Interviewer: What is the target?

Designer: It is a Wolbachia protein annotated as addiction module antitoxin RelB, possibly one domain of it. The site combines a strand with neighboring helices, and the binder is a nanobody.

Interviewer: The target sequence is: MGYDIIYSKRVLEEDFLALPQTIRSRVRRAVDSRLATNPKAIGKALSHEFKGYFRIRVSDYRVIYRINYLKHTVTITAMGHRKDIYERSPK

The starting nanobody, numbered sequentially along its chain, is: EVQLVESGGGLVQPGGSLRLSCAASGFTNFRIQNIGWVRRAPGKGEELVARIIPVLENTSYADSVKGRFTISADISKNTAYLQMNSLRVEDTAVYYCAKLDSVSTSLNPDLDYWGQGTLVTVSS

Modelled complex:
């Protein structure tokens, strides 16, 4: 049983387009194949101000997400370069 | 006001192909919307056969059409397309272009807006 993916408005309006073209395709594949299948196992749980969030890596870039186990959904809340992604609020 | 105008329907033989177009207008930001094709056949419920979020090129397909239908979008023209190949008699339906109520990969969303529909008839 797979997970439905929900994209935040900021990801759609800003984060995705800020990714390099070659990273965009890899992020799409990672989200569609890996996160939709087993989001807890393939990601790393975050702590501190990001407690309750997870991330996966795509090269030097990160995809930040939350899991709703009851609804079987993954909400993608941010995407960005590892140097920048943790400087903003996870919400 | 949001408008979705479908075109490209018609009569085709089994095994044939058709390309449906959905011209969208009135969106502030078409590229972030979740646009889908919903079909309705007499005596049957609605089926979302394909959806796309254009900016992501993110798509999902119903099992009934996987491998045969391809959804795409041209952001510069605010237009979504459904390429239907290897058509079968059971694909006969009115096809509606719709804006879905959530930006998700779900194939069971509510619809916010839809067009008038275009009839696709697959028959010998």
């Amino acid at each position: 049983m797979g997970y439905d993916i929900i994209y935040s408005k900021r990801v759609l309006e800003e984060d995705f387009l800020a990714l390099p073209q070659t990273i965009r395709s890899r992020v799409r594949r990672a989200v569609d194949s890996r996160l939709a299948t087993n989001p807890k196992a393939i990601g790393k749980a975050l702590s501190h101000e990001f407690k309750g969030y997870f991330r996966i890596r795509v090269s030097d870039y990160r995809v930040i997400y939350r899991i709703n186990y009851l609804k079987h959904t993954v909400t993608i809340t941010a995407m960005g370069h590892r140097k920048d992604i943790y400087e903003r609020s996870p919400k | 006001e949001v408008q979705l105008v479908e075109s490209g329907g018609g009569l085709v033989q089994p095994g044939g192909s058709l390309r449906l177009s959905c011209a969208a207008s009135g969106f502030t930001n078409f590229r972030i919307q979740n646009i889908g094709w919903v079909r309705r056949a007499p005596g049957k419920g609605e089926e979302l056969v394909a959806r796309i979020i254009p900016v992501l090129e993110n798509t999902s397909y119903a099992d009934s059409v996987k491998g045969r239908f391809t959804i795409s979008a041209d952001i510069s023209k605010n237009t979504a397309y459904l390429q239907m190949n290897s058509l079968r008699v059971e694909d006969t339906a009115v096809y509606y272009c719709a804006k879905l109520d959530s930006v998700s990969t779900s194939l069971n969303p509510d619809l916010d807006y839809w067009g008038q529909g275009t009839l696709v008839t697959v028959s010998s």

How do they meet?

Designer: The binder's CDR3 pairs its backbone with the target strand at I5 and Y7. CDR2 covers target Y7, L12, F16 and L17 and reaches R28 and D32, while CDR1 rests against target L12 and E13. Every structure and outcome here is a computed prediction, not a laboratory measurement.

Interviewer: What happens with V103D and S104A in CDR3?

Designer: That variant comes out behind the start in the prediction. V103 shares a backbone hydrogen bond with target Y7 and touches L12, while S104 meets target I6. The variant cannot be placed reliably. A charge beside leucine may be costly, but the substitutions' effects cannot be separated.

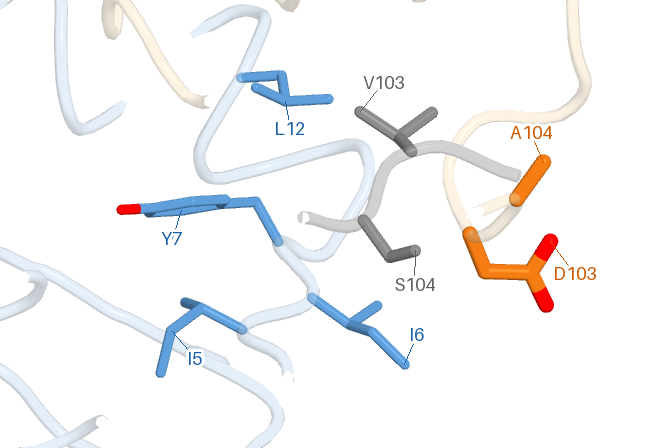
V103D and S104A near target I5, I6, Y7 and L12, with old side chains gray, new ones orange and target residues blue. The close-ups each come from a single predicted structure, whose polar contacts are dashed; the description keeps to bonds found in a majority of the models.

Interviewer: And N58M in CDR2, with S104N?

Designer: This also falls behind. Methionine cannot reproduce N58's hydrogen bond to target D32, which may matter, though S104N could contribute and the new contacts are uncertain.

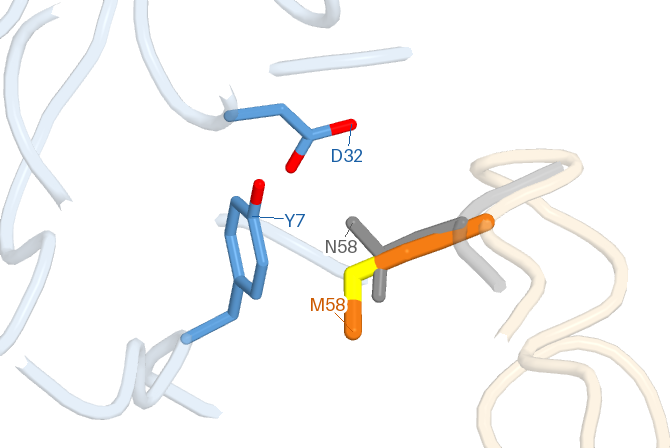
N58M beside target Y7 and D32.

Interviewer: What about S106M, further along CDR3?

Designer: The prediction puts it behind. Serine only grazes target D4, yet with methionine the binder has no dependable placement. So faint a contact doesn't explain the loss.

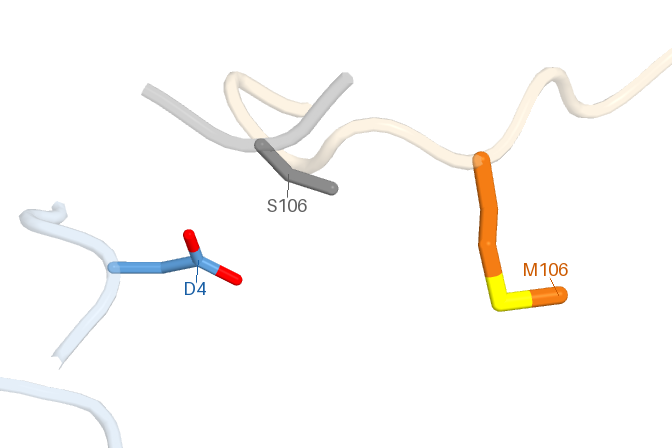
S106M near target D4, with the variant laid onto the earlier design's pose.

Interviewer: How does L56Q in CDR2 fare?

Designer: It comes out far behind. L56 nestles among target Y7, L12 and F16, with a backbone hydrogen bond to R28. Glutamine leaves the docking uncertain, probably because its polar amide suits this hydrophobic patch poorly.

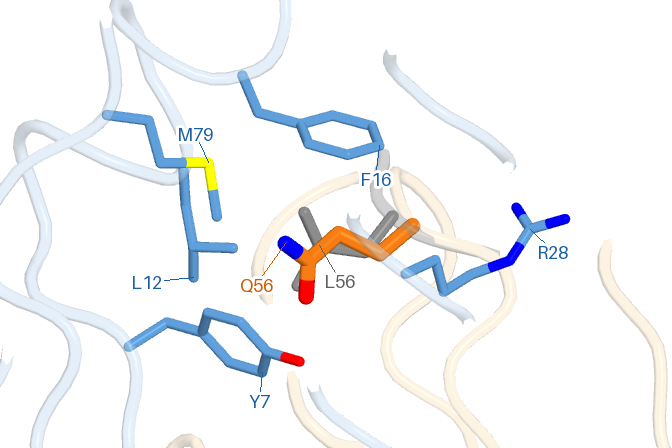
L56Q among target Y7, L12, F16, R28 and M79.

Interviewer: And N58F together with S104D?

Designer: That pair lands far behind, with no trustworthy arrangement on the target. Phenylalanine cannot hydrogen-bond to target D32, and aspartate puts a negative charge by target I6, near D4. Either could be responsible.

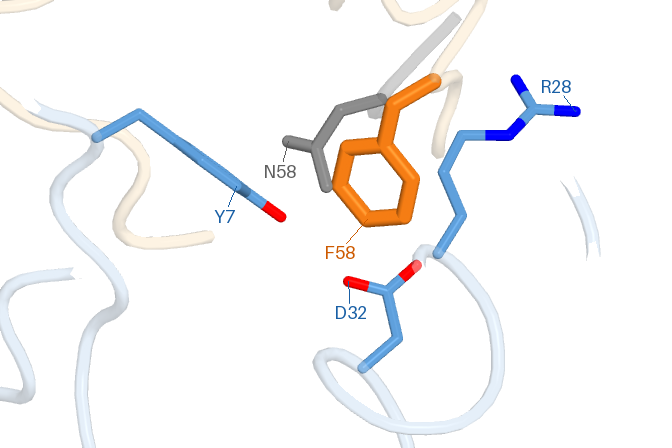
N58F with target Y7, R28 and D32.

Interviewer: What do T105S and S106M do?

Designer: They come out behind. T105 hydrogen-bonds to the backbone of target I5 and lies against that residue. Serine keeps the hydroxyl but drops a methyl group. The variant's placement is unclear, and since S106M trails alone, T105S cannot be singled out.

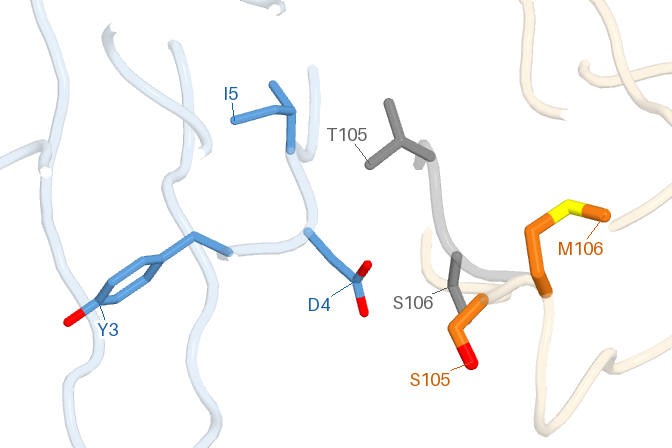
T105S and S106M near target Y3, D4 and I5, with the variant laid onto the earlier design's pose.

Interviewer: What about R31N in CDR1?

Designer: It finishes about level, so the start remains the working design. Arginine brushes target E13 and L17, and asparagine makes no lasting contact, suggesting those touches contribute little.

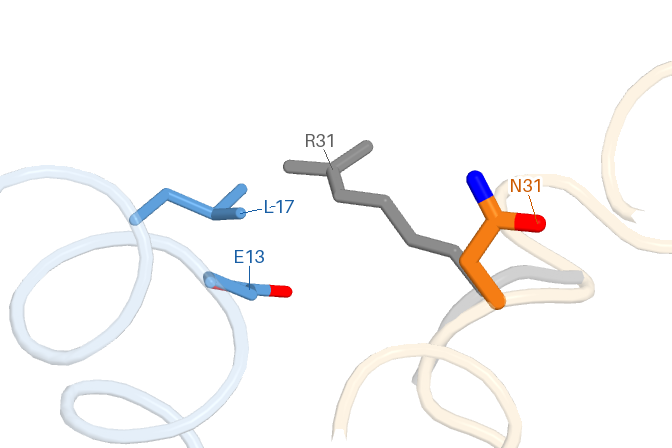
R31N near target E13 and L17.

Interviewer: And V103Y in CDR3?

Designer: This variant comes out far ahead in the prediction and becomes the working design. Tyrosine keeps the backbone bond to target Y7 and the contact with L12, and now also lies against target Y7 and K9. Its broad ring plausibly fills space between strand and helix that valine leaves open.

The neighbors adjust too. Binder I32 gains target K9, binder I53 shifts from target Y7 to L12, and binder S104 eases away from target I6.

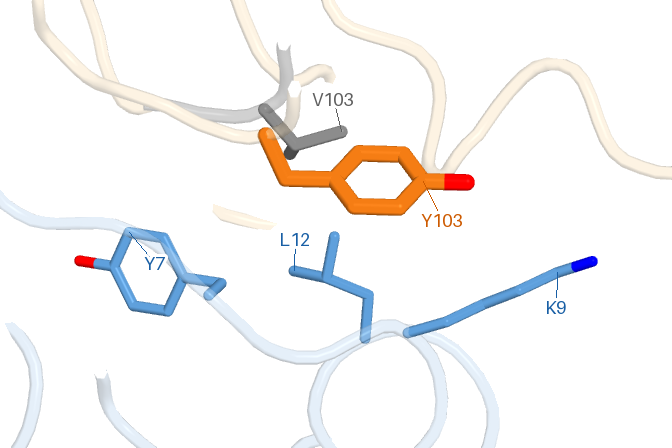
V103Y beside target Y7, K9 and L12.

Interviewer: What follows from P54A in CDR2, with S104L?

Designer: The variant falls far behind the new working design. Neither residue at 54 makes a lasting target contact. L104 gains target I6 and binder T105 gains target Y7, but Y103 loses its backbone bond to that tyrosine. Binder I53 also loses target L12, and N58 its bond to target D32. Leucine may disturb the strand pairing, or removing proline may loosen CDR2.

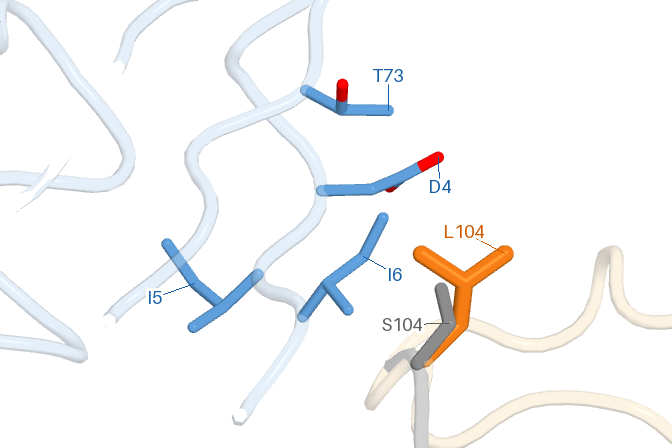
S104L near target D4, I5, I6 and T73.

Interviewer: How about S102D in CDR3?

Designer: It ends up behind. Neither serine nor aspartate holds a target contact, and binder S104 regains target I6. The contacts don't account for this result.

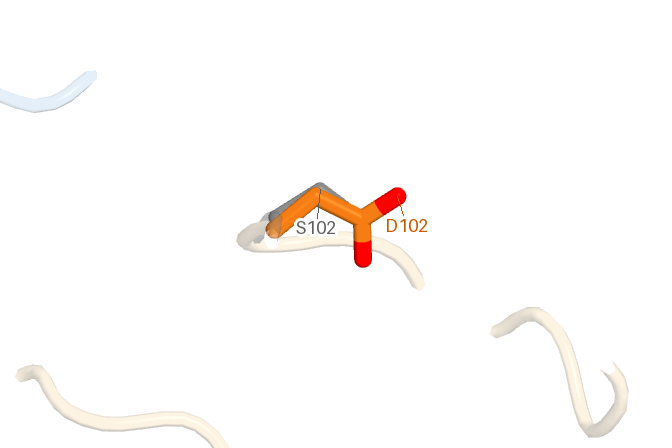
S102D, with no target residue close enough to draw.

Interviewer: And R31P in CDR1?

Designer: The prediction is essentially unchanged, and the substitution is not kept. Arginine rests on target L17 in the working design, and proline gives that up, again suggesting this side chain is dispensable.

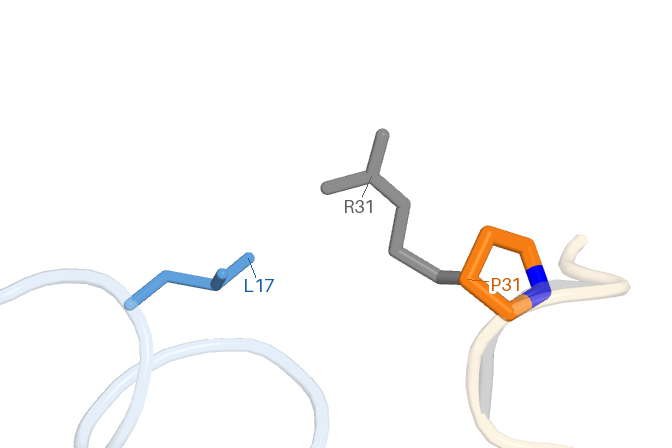
R31P near target L17.

Interviewer: What does S104H do?

Designer: It comes out far behind. Serine only skims target D4, I5 and I6, whereas histidine presses against D4 and I6. Added contact is no guarantee of improvement, and a rigid ring may fit poorly where the two backbones run together.

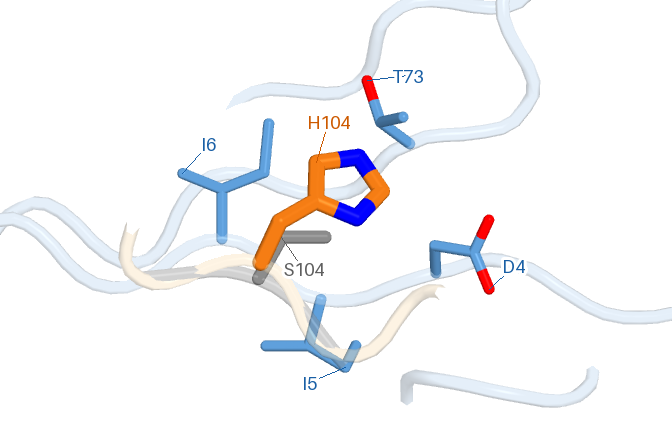
S104H beside target D4, I5, I6 and T73.

Interviewer: What about E57D and N58S in CDR2?

Designer: Together they come out ahead, and both join the working design. E57, salt-bridged to target R28 at the start, hardly reaches it once Y103 is present. The shorter D57 forms that bridge. S58 gives up the hydrogen bond to target D32 and just brushes Y7, while binder S106 settles against target D4. Better charge pairing may explain the gain, but neither substitution is isolated.

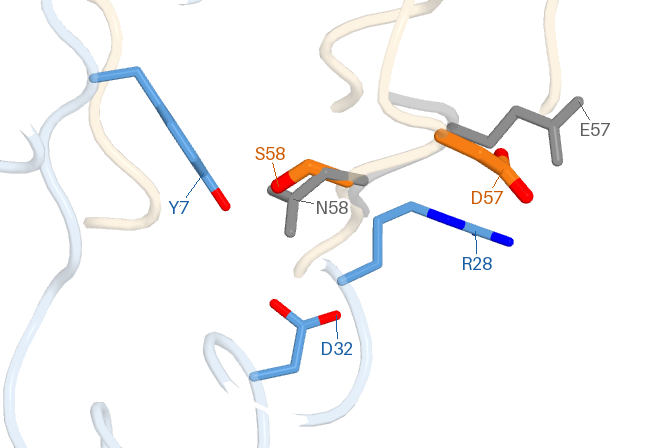
E57D and N58S with target Y7, R28 and D32.

Interviewer: And L111F in CDR3?

Designer: It comes out roughly even, so leucine stays. Neither side chain engages the target steadily, so the ring apparently adds nothing to the interface.

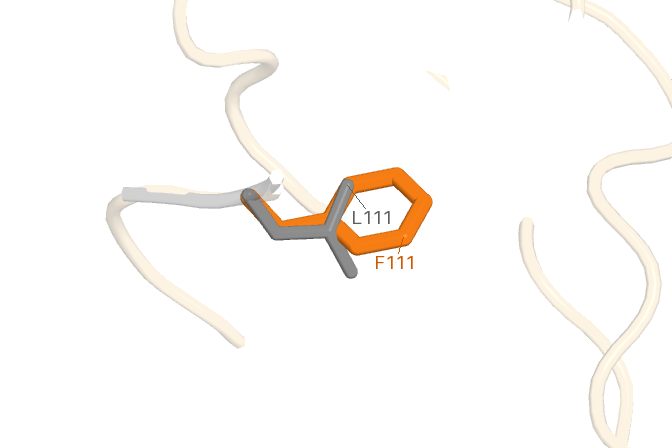
L111F, with no target residue near enough to show.

Interviewer: How does P109V, in the same loop, compare?

Designer: It is about level too, and is not carried forward. Proline and valine both lack a persistent target contact, and proline's rigidity seems unnecessary here.

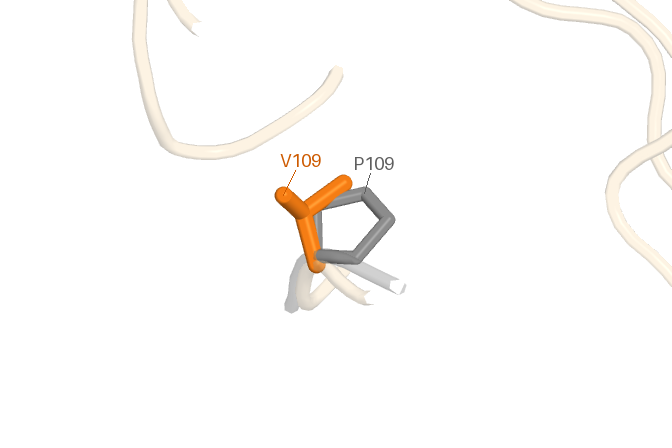
P109V, with no target residue within drawing range.

Interviewer: And S104R?

Designer: That variant falls behind in the prediction. Arginine leans on target I6, which serine only skims, but binder I53 loses target L12. No salt bridge to nearby target D4 appears. As with histidine, extra bulk may unsettle the fit.

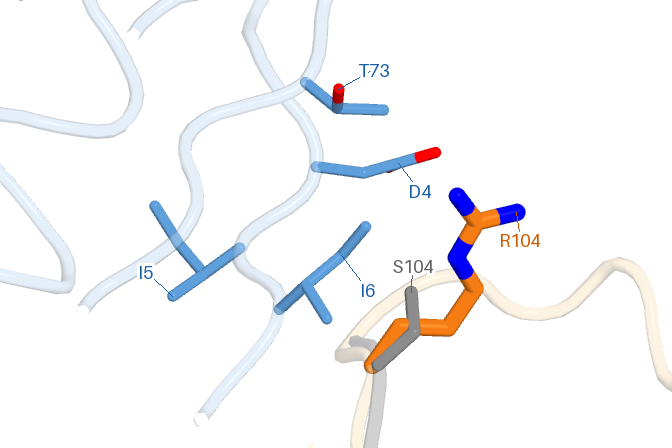
S104R near target D4, I5, I6 and T73.

Interviewer: Which design is best overall?

Designer: The one carrying E57D, N58S and V103Y, which comes out far ahead of the start and has a confidently predicted interface. Its sequence is: EVQLVESGGGLVQPGGSLRLSCAASGFTNFRIQNIGWVRRAPGKGEELVARIIPVLDSTSYADSVKGRFTISADISKNTAYLQMNSLRVEDTAVYYCAKLDSYSTSLNPDLDYWGQGTLVTVSS

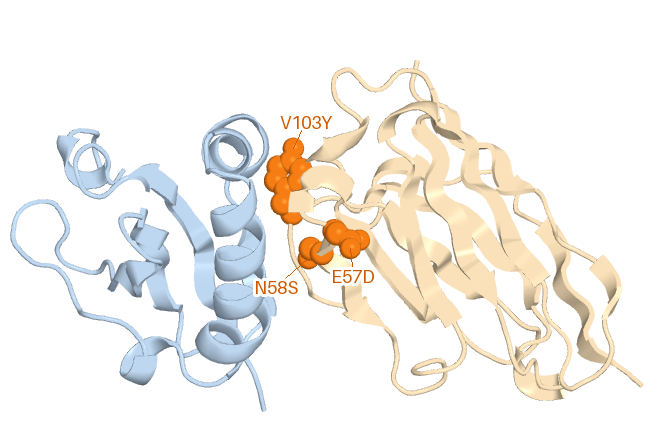
The whole final complex, with the target pale blue, the binder pale orange and side chains that differ from the start as orange spheres.

Interviewer: So what does this target want from a binder?

Designer: The predictions favor backbone pairing along its strand, with binder Y103 opposite target Y7 and binder T105 opposite target I5. At 103 they prefer a large aromatic side chain that also reaches target K9 and L12.

Over the helices they favor hydrophobic cover, notably binder L56 against target Y7, L12 and F16, accompanied by binder I32 and I53 on target L12 and binder V55 on target L17. Facing target R28, they favor a short acidic residue at 57, paired with serine at 58.

They disfavor polar glutamine at 56, aspartate at 102 and methionine at 106. Position 104 looks best left as a small serine, since every variant replacing it trails, even when it touches more of the target. Binder positions 31, 109 and 111 tolerate the substitutions tried, with no predicted gain.